The starting design was a nanobody that sat against the ribosomal protein bS18-alanine N-acetyltransferase of an Acidobacteriota bacterium, touching it mainly through CDR2 and CDR3. All structures here were computed, so every effect on binding should be read as a prediction rather than a measurement.

Target sequence: MKTKADLEISDATADDLDAIHTLEVSCFPAPWRRDFFESELQGDSRLHLVARRDGSVVAYVFAMWFFDEMHVNKIAVAESERRKGIADALMDRCLEFARTNGISTVSLEVRQSNSGAQAFYEHLDFEPTYIRPRYYPDGEAAVVMVRHLPW

Starting nanobody: QVQLVESGGGLVQAGGSLRLACIASGRSLSEYPNAWFRQAPGKEREFVAAIRQFTGSTYYGESVKGRFTISRDNAKNTVYLQMNRLKPEDTAVYFCAAVDLDPEYRNENGDLFFWGQGTQVTVSS

Modelled complex:
């Protein structure tokens, strides 16, 4: 079994776009367009990370912030690589970046039905705050979860 | 998805005060950081003030700090800009904004901001 210790996490670049989009299409029923990822890579106030195993992109996270409030827009892990601590490693990097850069909150959406993901984020000290009704394309609500950072 | 309508603009003498309001519909303003921007004729749109989504703390542009106050009334789904000690340099169209940090459900253009239509503020000397 491969662990997060075998991962290489780095900033996403334009060279990663095809791999990121391939994962996005495989992970989500309503994937972002490739050109939207491209425009996000060029944006200010962004954090974009990929996780690689043996040179292959197996996960990514895209986040942005306004002043000191960060939002995790997308996090995805290749299906074959799930339950190996990769999402935890990516989130640890987001939280450390937030802490180092004076960001006071990190927020995200999770499907209301996805109790596993909600428990994962609660373990990372995120708390549910409110519901966005009919947030996902199939009409499911999202739970908005937030973590307040010290300071 | 969120729709914003500004009001409260007008003509005021230098040294005077105005209170702008931005009423939201479609979604709660508490789902977003909220901001005010302004645009004087022939100039770029300029940041004025913001209120944070989760903490409610505020930020101000240097040219308005100490004179302007942003606030939010969630029960009325309204964000306000109290403008005191107005100067001719404050003359501009003022825009309310909601900042959508999740682009998945932003408008088709992928815009970070949902904008109101603006309200004119004119400060005479």
């Amino acid at each position: 079994m491969k662990t997060k210790a075998d991962l290489e996490i780095s900033d996403a670049t334009a060279d990663d776009l095809d791999a990121i989009h391939t994962l996005e299409v495989s992970c989500f029923p309503a994937p972002w367009r490739r050109d939207f990822f491209e425009s996000e890579l060029q944006g200010d106030s962004r954090l974009h990370l990929v996780a690689r195993r043996d040179g292959s992109v197996v996960a990514y996270v895209f986040a942005m912030w306004f002043f000191d409030e960060m939002h995790v827009n997308k996090i995805a892990v290749a299906e074959s690589e799930r339950r190996k601590g990769i999402a935890d490693a990516l989130m640890d990097r987001c939280l450390e970046f937030a802490r180092t850069n004076g960001i006071s909150t990190v927020s995200l959406e999770v499907r209301q039905s996805n109790s596993g993901a909600q428990a994962f984020y609660e373990h990372l000290d995120f708390e549910p705050t409110y519901i966005r009704p009919r947030y996902y394309p199939d009409g499911e609500a999202a739970v908005v979860m937030v973590r307040h950072l010290p300071w | 998805q969120v729709q914003l309508v500004e009001s409260g603009g007008g003509l005021v003498q230098a040294g005077g005060s105005l209170r702008l309001a931005c009423i939201a519909s479609g979604r709660s303003l508490s789902e977003y950081p909220n901001a005010w921007f302004r645009q004087a004729p022939g100039k770029e749109r300029e940041f004025v003030a913001a209120i944070r989504q989760f903490t409610g703390s505020t930020y101000y542009g240097e040219s308005v700090k100490g004179r302007f106050t942003i606030s939010r009334d969630n029960a009325k789904n309204t964000v306000y800009l109290q403008m005191n000690r107005l100067k001719p340099e404050d003359t501009a169209v003022y825009f309310c904004a909601a900042v959508d940090l999740d682009p998945e459900y932003r408008n088709e253009n992928g815009d970070l901001f949902f904008w109101g239509q603006g309200t004119q503020v004119t400060v005479s000397s």

Numbering runs sequentially along each chain, not by an antibody scheme. The binder's P33, F47, A50, Y59, V99 and F113 gathered around target F66 and F67. CDR2 lay along target D68 and E69, while CDR3 stretched from target M64 and H71 to W32 and Y135. Each mutant was built on and compared with the incumbent, the best design so far.

The first mutant carried Y59->A/L101->E/E104->D/Y105->E. Y59 had rested on target F67, L101 on target M64, W65, F66 and H71, and Y105 on target Y135 to P137, while E104 paired with target K74. The combination was predicted to diminish binding sharply, and no reliable pose emerged. Stripping several nonpolar contacts while adding acids was a plausible cause.

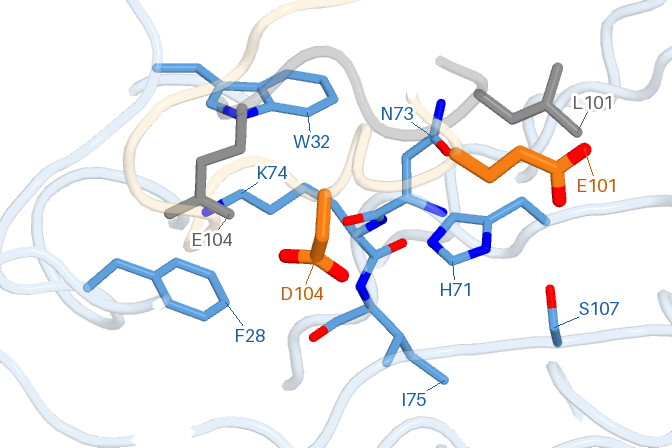
L101->E and E104->D, laid onto the incumbent's pose near target W32, H71 and K74, with old side chains gray, new ones orange and target residues blue. These views use one predicted model apiece and draw its polar contacts as dashes; only those that persist from model to model count as bonds in the text.

E104->N, alone, replaced the acid that lay on target W32 and formed the salt bridge with K74. Predicted binding was essentially unchanged. The asparagine hydrogen-bonded to target W32 and Y135, suggesting that neutral polar contacts could stand in for the charge pair. The starting design remained the incumbent.

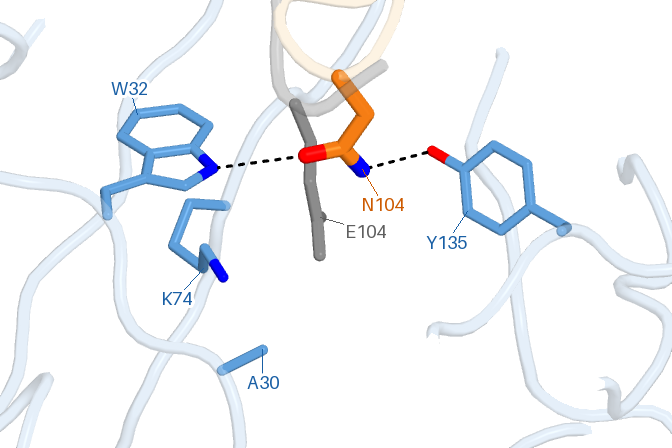
E104->N with target A30, W32, K74 and Y135.

In E31->G/Y59->L/L101->D, the edits reached all three loops. E31 had touched target Y130 and paired with R132, Y59 had met target F67, and L101 had occupied the patch around target F66. A large loss of binding was predicted, with no dependable pose. Burying aspartate against nonpolar side chains would be costly, though the other edits may have contributed.

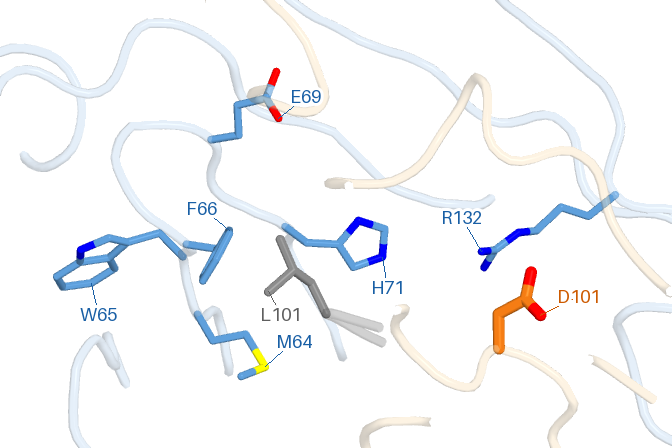
L101->D laid onto the incumbent's pose, near target M64, W65, F66 and H71.

E31->D/Y32->E/P103->F shortened the binder's partner for target R132, replaced a tyrosine that only grazed that arginine, and enlarged a proline nestled against target W32, F36 and N73. This was predicted to diminish binding severely. The mutant had no trustworthy pose to inspect, but phenylalanine may have been too bulky for the proline's place.

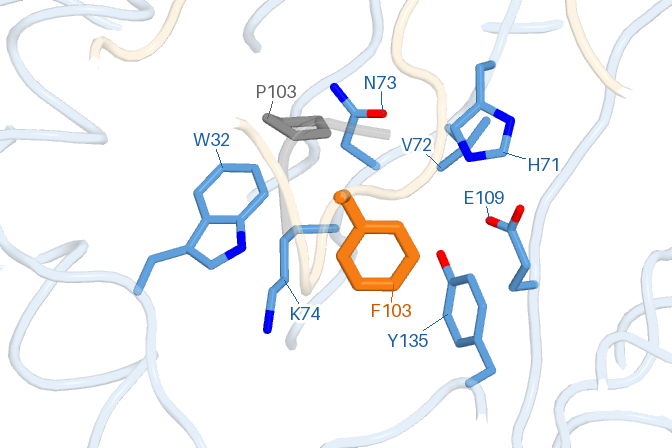
P103->F with target W32, H71, N73 and K74.

Next came T55->N/Y59->I/L101->V. T55 had brushed target E69, S104 and T105, Y59 had lain on target F67, and L101 had spanned target M64 to H71. The prediction was for about the same binding, and the incumbent stayed. N55 made no lasting contact, I59 still met target F67, and V101 held only target H71. Smaller hydrophobic residues were evidently tolerable at 59 and 101, at least in this combination.

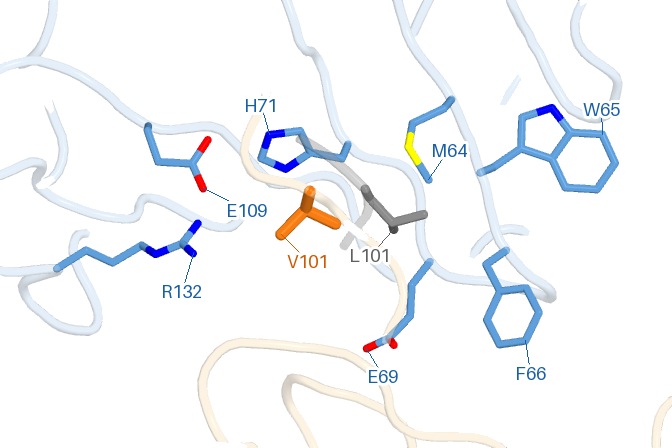
L101->V with target M64, W65, F66 and H71.

E31->Y/A35->I/E104->D/G110->V changed the binder's salt-bridge partners for target R132 and K74, and enlarged two small residues that skimmed target F66 and F36. Predicted binding fell steeply, and the model found no convincing placement. Branched side chains at 35 and 110 might have crowded the nanobody's own fold, but no edit could be singled out.

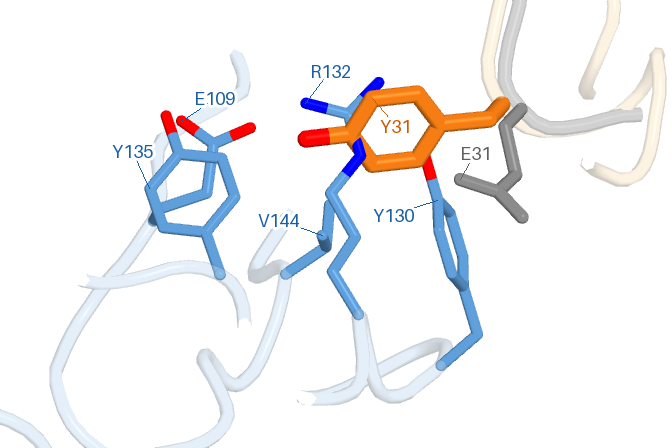
E31->Y laid onto the incumbent's pose, near target Y130, R132 and Y135.

R27->K/F54->Y made two conservative swaps. R27 had sat near the like-charged target R132, and F54 had packed against target E69, T105, S107 and V146. Together they were predicted to diminish binding greatly, leaving the pose undetermined. Since lysine preserved the charge at 27, suspicion fell on the added hydroxyl at 54, which might not fit a snug site.

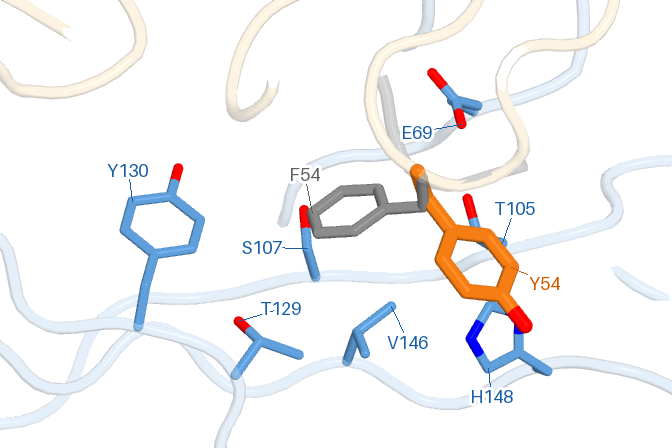
F54->Y laid onto the incumbent's pose, near target E69, T105, S107 and V146.

D102->S/Y105->S placed two serines in CDR3. D102 had touched target H71 and hydrogen-bonded to Y135, close to the acidic target E109, and Y105 had covered target Y135 to P137. The pair was predicted to boost binding and became the incumbent. S102 hydrogen-bonded to target E109 and R132, while S105 hardly reached the target. Trading charge repulsion for hydrogen bonds was the likeliest benefit, although the edits were not tested separately.

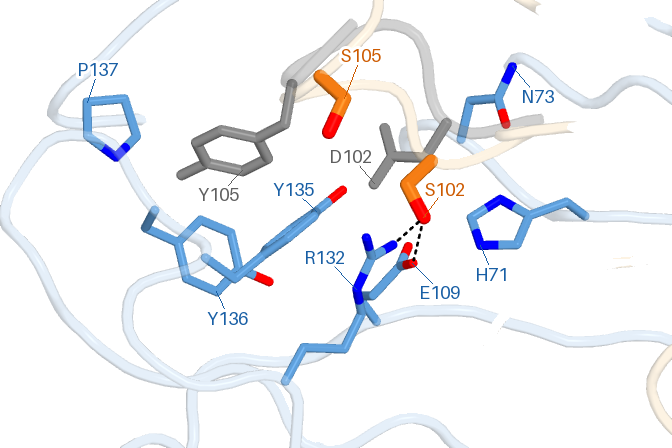
D102->S and Y105->S with target H71, E109, R132 and Y135.

R52->W/R106->W exchanged two arginines for tryptophans. R52 had formed a salt bridge with target D68, and R106 had formed one with target E40 while lying on F36 near R46. The predicted result was much weaker binding, without a credible pose. Large, rigid rings may have been hard to accommodate where flexible side chains had lain.

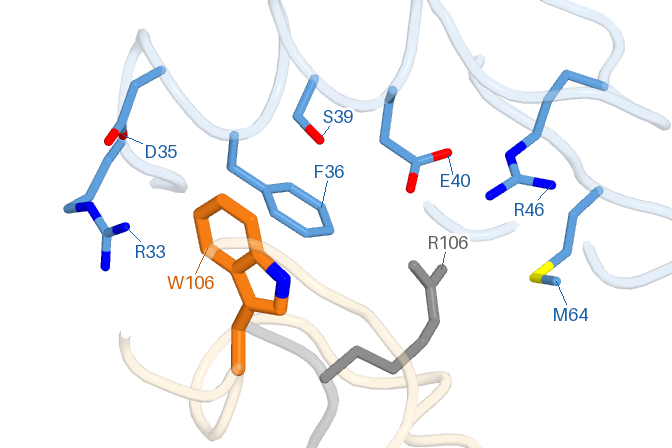
R106->W with target F36, E40 and R46.

The following mutant was Q53->R/V99->I/E104->Y. Q53 had hydrogen-bonded to target E69 and Y130, V99 had touched target F66, and E104 by now lay against target Y135 and Y136. A boost in binding was predicted, and all three edits were carried forward. R53 paired with target E69, I99 stayed on target F66, and Y104 settled against target W32 and F36, hydrogen-bonding to E40. An aromatic ring plausibly suited that aromatic patch, though the credit could not be divided.

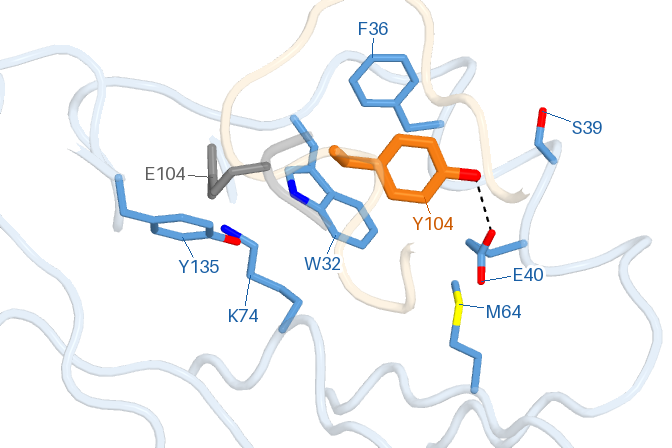
E104->Y with target W32, F36, E40 and Y135.

R52->G removed the side chain that lay along target D68 and E69 and formed the salt bridge with D68. This single edit was predicted to boost binding, giving a new incumbent. Glycine scarcely touched the target, but the binder's F54 now packed on target E69 and its S57 hydrogen-bonded to target D68. Less bulk or a freer backbone probably let CDR2 seat better, consistent with the earlier loss when tryptophan was among the edits.

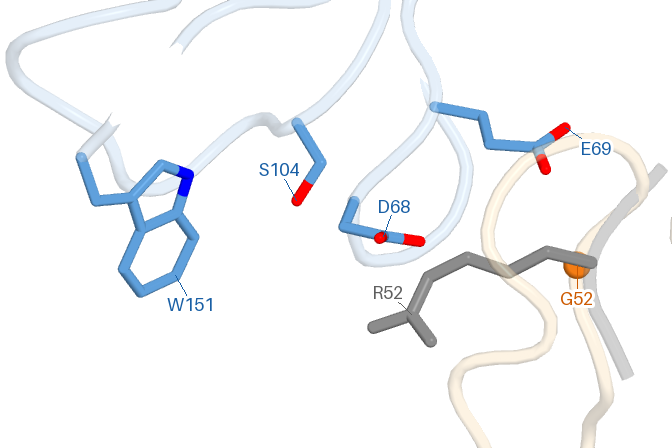
R52->G with target D68, E69 and S104.

L112->P altered a CDR3 residue in only glancing contact with target R46 and M64. It was predicted to diminish binding and was not kept. The proline did pack on target M64, but the binder's L101 lost target F66 and its Y104 lost target F36. A constrained backbone may have pulled the loop off more useful contacts.

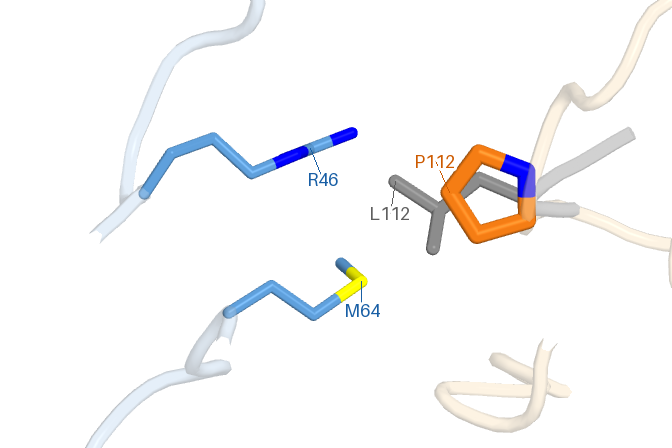
L112->P with target R46 and M64.

R27->W/I99->Q/L101->K/E108->D followed. R27 had hydrogen-bonded to the backbone of target P133, I99 and L101 had shared target F66, and E108 had made a backbone hydrogen bond to target R33. Binding was predicted to drop heavily. W27 had no stable partner, Q99 stayed on target F66, K101 left it, and D108 only skimmed target R33. Polar and charged side chains probably made poor cover for the hydrophobic patch.

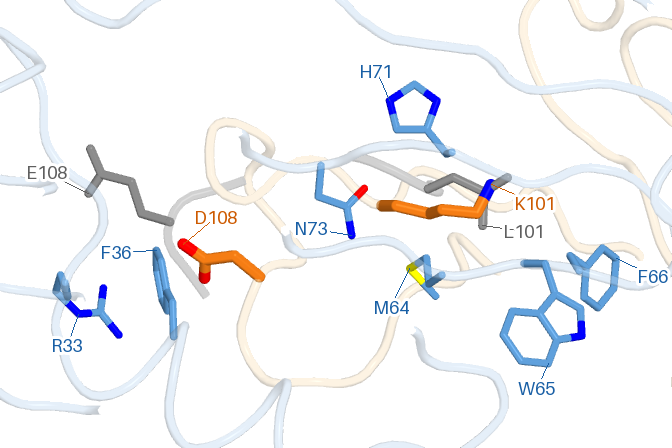
L101->K and E108->D with target R33, M64, F66 and H71.

S28->T/Y32->F/R53->Q/P103->A changed two CDR1 residues with little or no target contact, the arginine paired with target E69, and the proline then resting on target M64. This mutant was predicted to boost binding and took over as incumbent. T28 and F32 stayed clear of the target, A103 brushed target N73, and the restored Q53 regained target Y130. The binder's T55 gained hydrogen bonds to target E69, so a better-seated CDR2 may have helped. The gain came despite losing the salt bridges of binder residues 31 and 53.

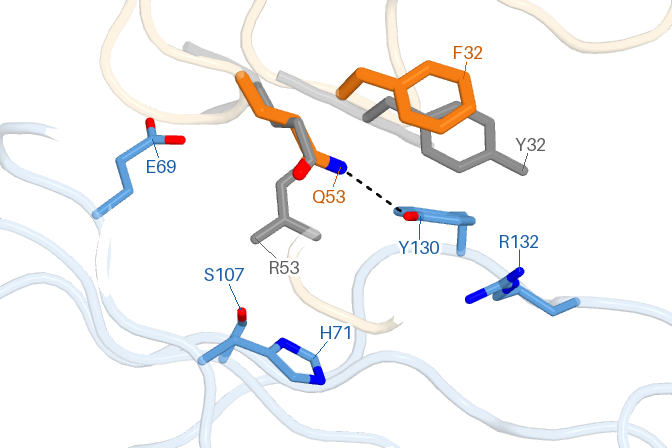
R53->Q and Y32->F with target E69, Y130 and R132.

R27->S/S57->G/Y59->L/Y104->L came next. R27 had been near target R132, S57 and Y59 had hydrogen-bonded to target D68, and Y104 had lain across target W32, F36, E40 and M64. The set was predicted to diminish binding substantially. Both bonds to target D68 disappeared, L104 missed target F36, and the binder's F47 and A50 lost target F67. Loosening both CDR2 and CDR3 probably accounted for the loss.

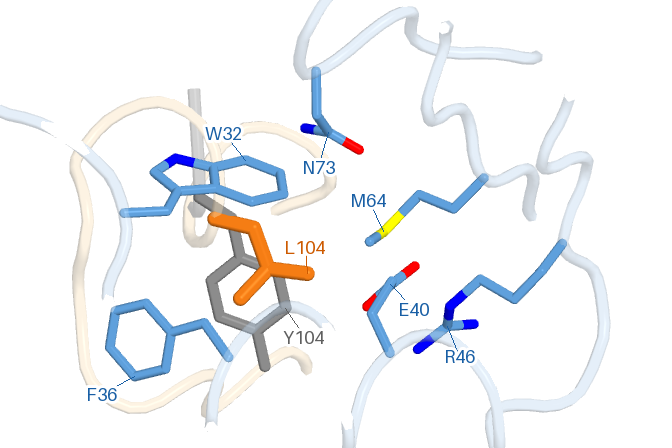
Y104->L with target W32, F36, E40 and M64.

In A50->I/F54->Y/E108->Q, A50 had touched target F66 and F67, F54 had fitted among target E69, S107, Y130 and V146, and E108 had paired with target R33. The modeled effect was a large decline in binding. I50 kept only target F67, Y54 shifted from target Y130 toward T105, and Q108 retained hydrogen bonds to target R33 without the salt bridge. Tyrosine at 54 had now appeared in two poor mutants, which implicated it without isolating it.

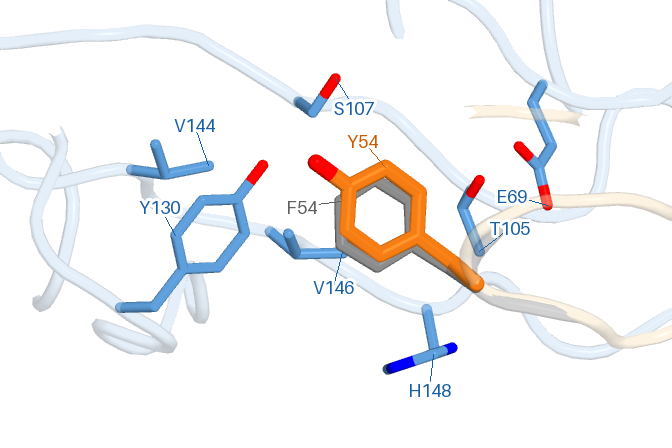
F54->Y with target E69, T105, Y130 and V146.

L101->W enlarged the leucine that packed on target M64, F66 and H71. The edit was predicted to diminish binding, so the incumbent stood. Tryptophan also reached target W65 and E69, but the binder's S102 stopped packing on target H71 and its Y104 lost target W32. The larger ring seemed to gain its contacts by displacing the rest of the loop.

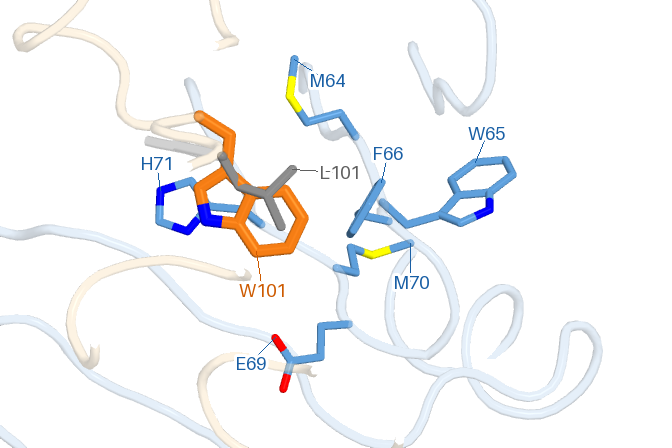
L101->W with target M64, W65, F66, E69 and H71.

The best design overall carried S28->T/Y32->F/R52->G/V99->I/D102->S/P103->A/E104->Y/Y105->S. It had a confidently modeled interface and was predicted to bind far better than the start.

Final nanobody: QVQLVESGGGLVQAGGSLRLACIASGRTLSEFPNAWFRQAPGKEREFVAAIGQFTGSTYYGESVKGRFTISRDNAKNTVYLQMNRLKPEDTAVYFCAAIDLSAYSRNENGDLFFWGQGTQVTVSS

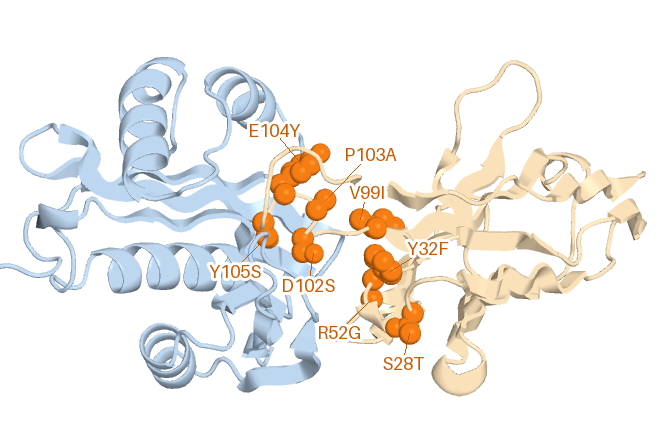
The whole final complex, with the target pale blue, the binder pale orange and side chains that differ from the start as orange spheres.

The predictions favored covering target M64, F66, F67 and H71 with nonpolar side chains of moderate size, notably the binder's I99 and L101, supported by P33, F47, A50 and Y59. In CDR2 they favored glycine at 52, phenylalanine at 54, and neutral hydrogen-bonding residues at 53, 55, 57 and 59 along target D68 and E69. In CDR3, the best design placed serines at 102 and 105 beside target E109, a small residue at 103, and tyrosine at 104 against target W32 and F36. Its R106 lay on target Y135 to P137, and its E108 paired with target R33.

Tryptophan at 101 and proline at 112 were each disfavored on their own. Charge at 101, tyrosine at 54, bulk at 52 or 103, and loss of the hydrogen bonds to target D68 also looked worth avoiding, though that evidence came from combined edits. Overall, the predictions favored well-seated loops and neutral hydrogen bonds over extra bulk or the preservation of every salt bridge.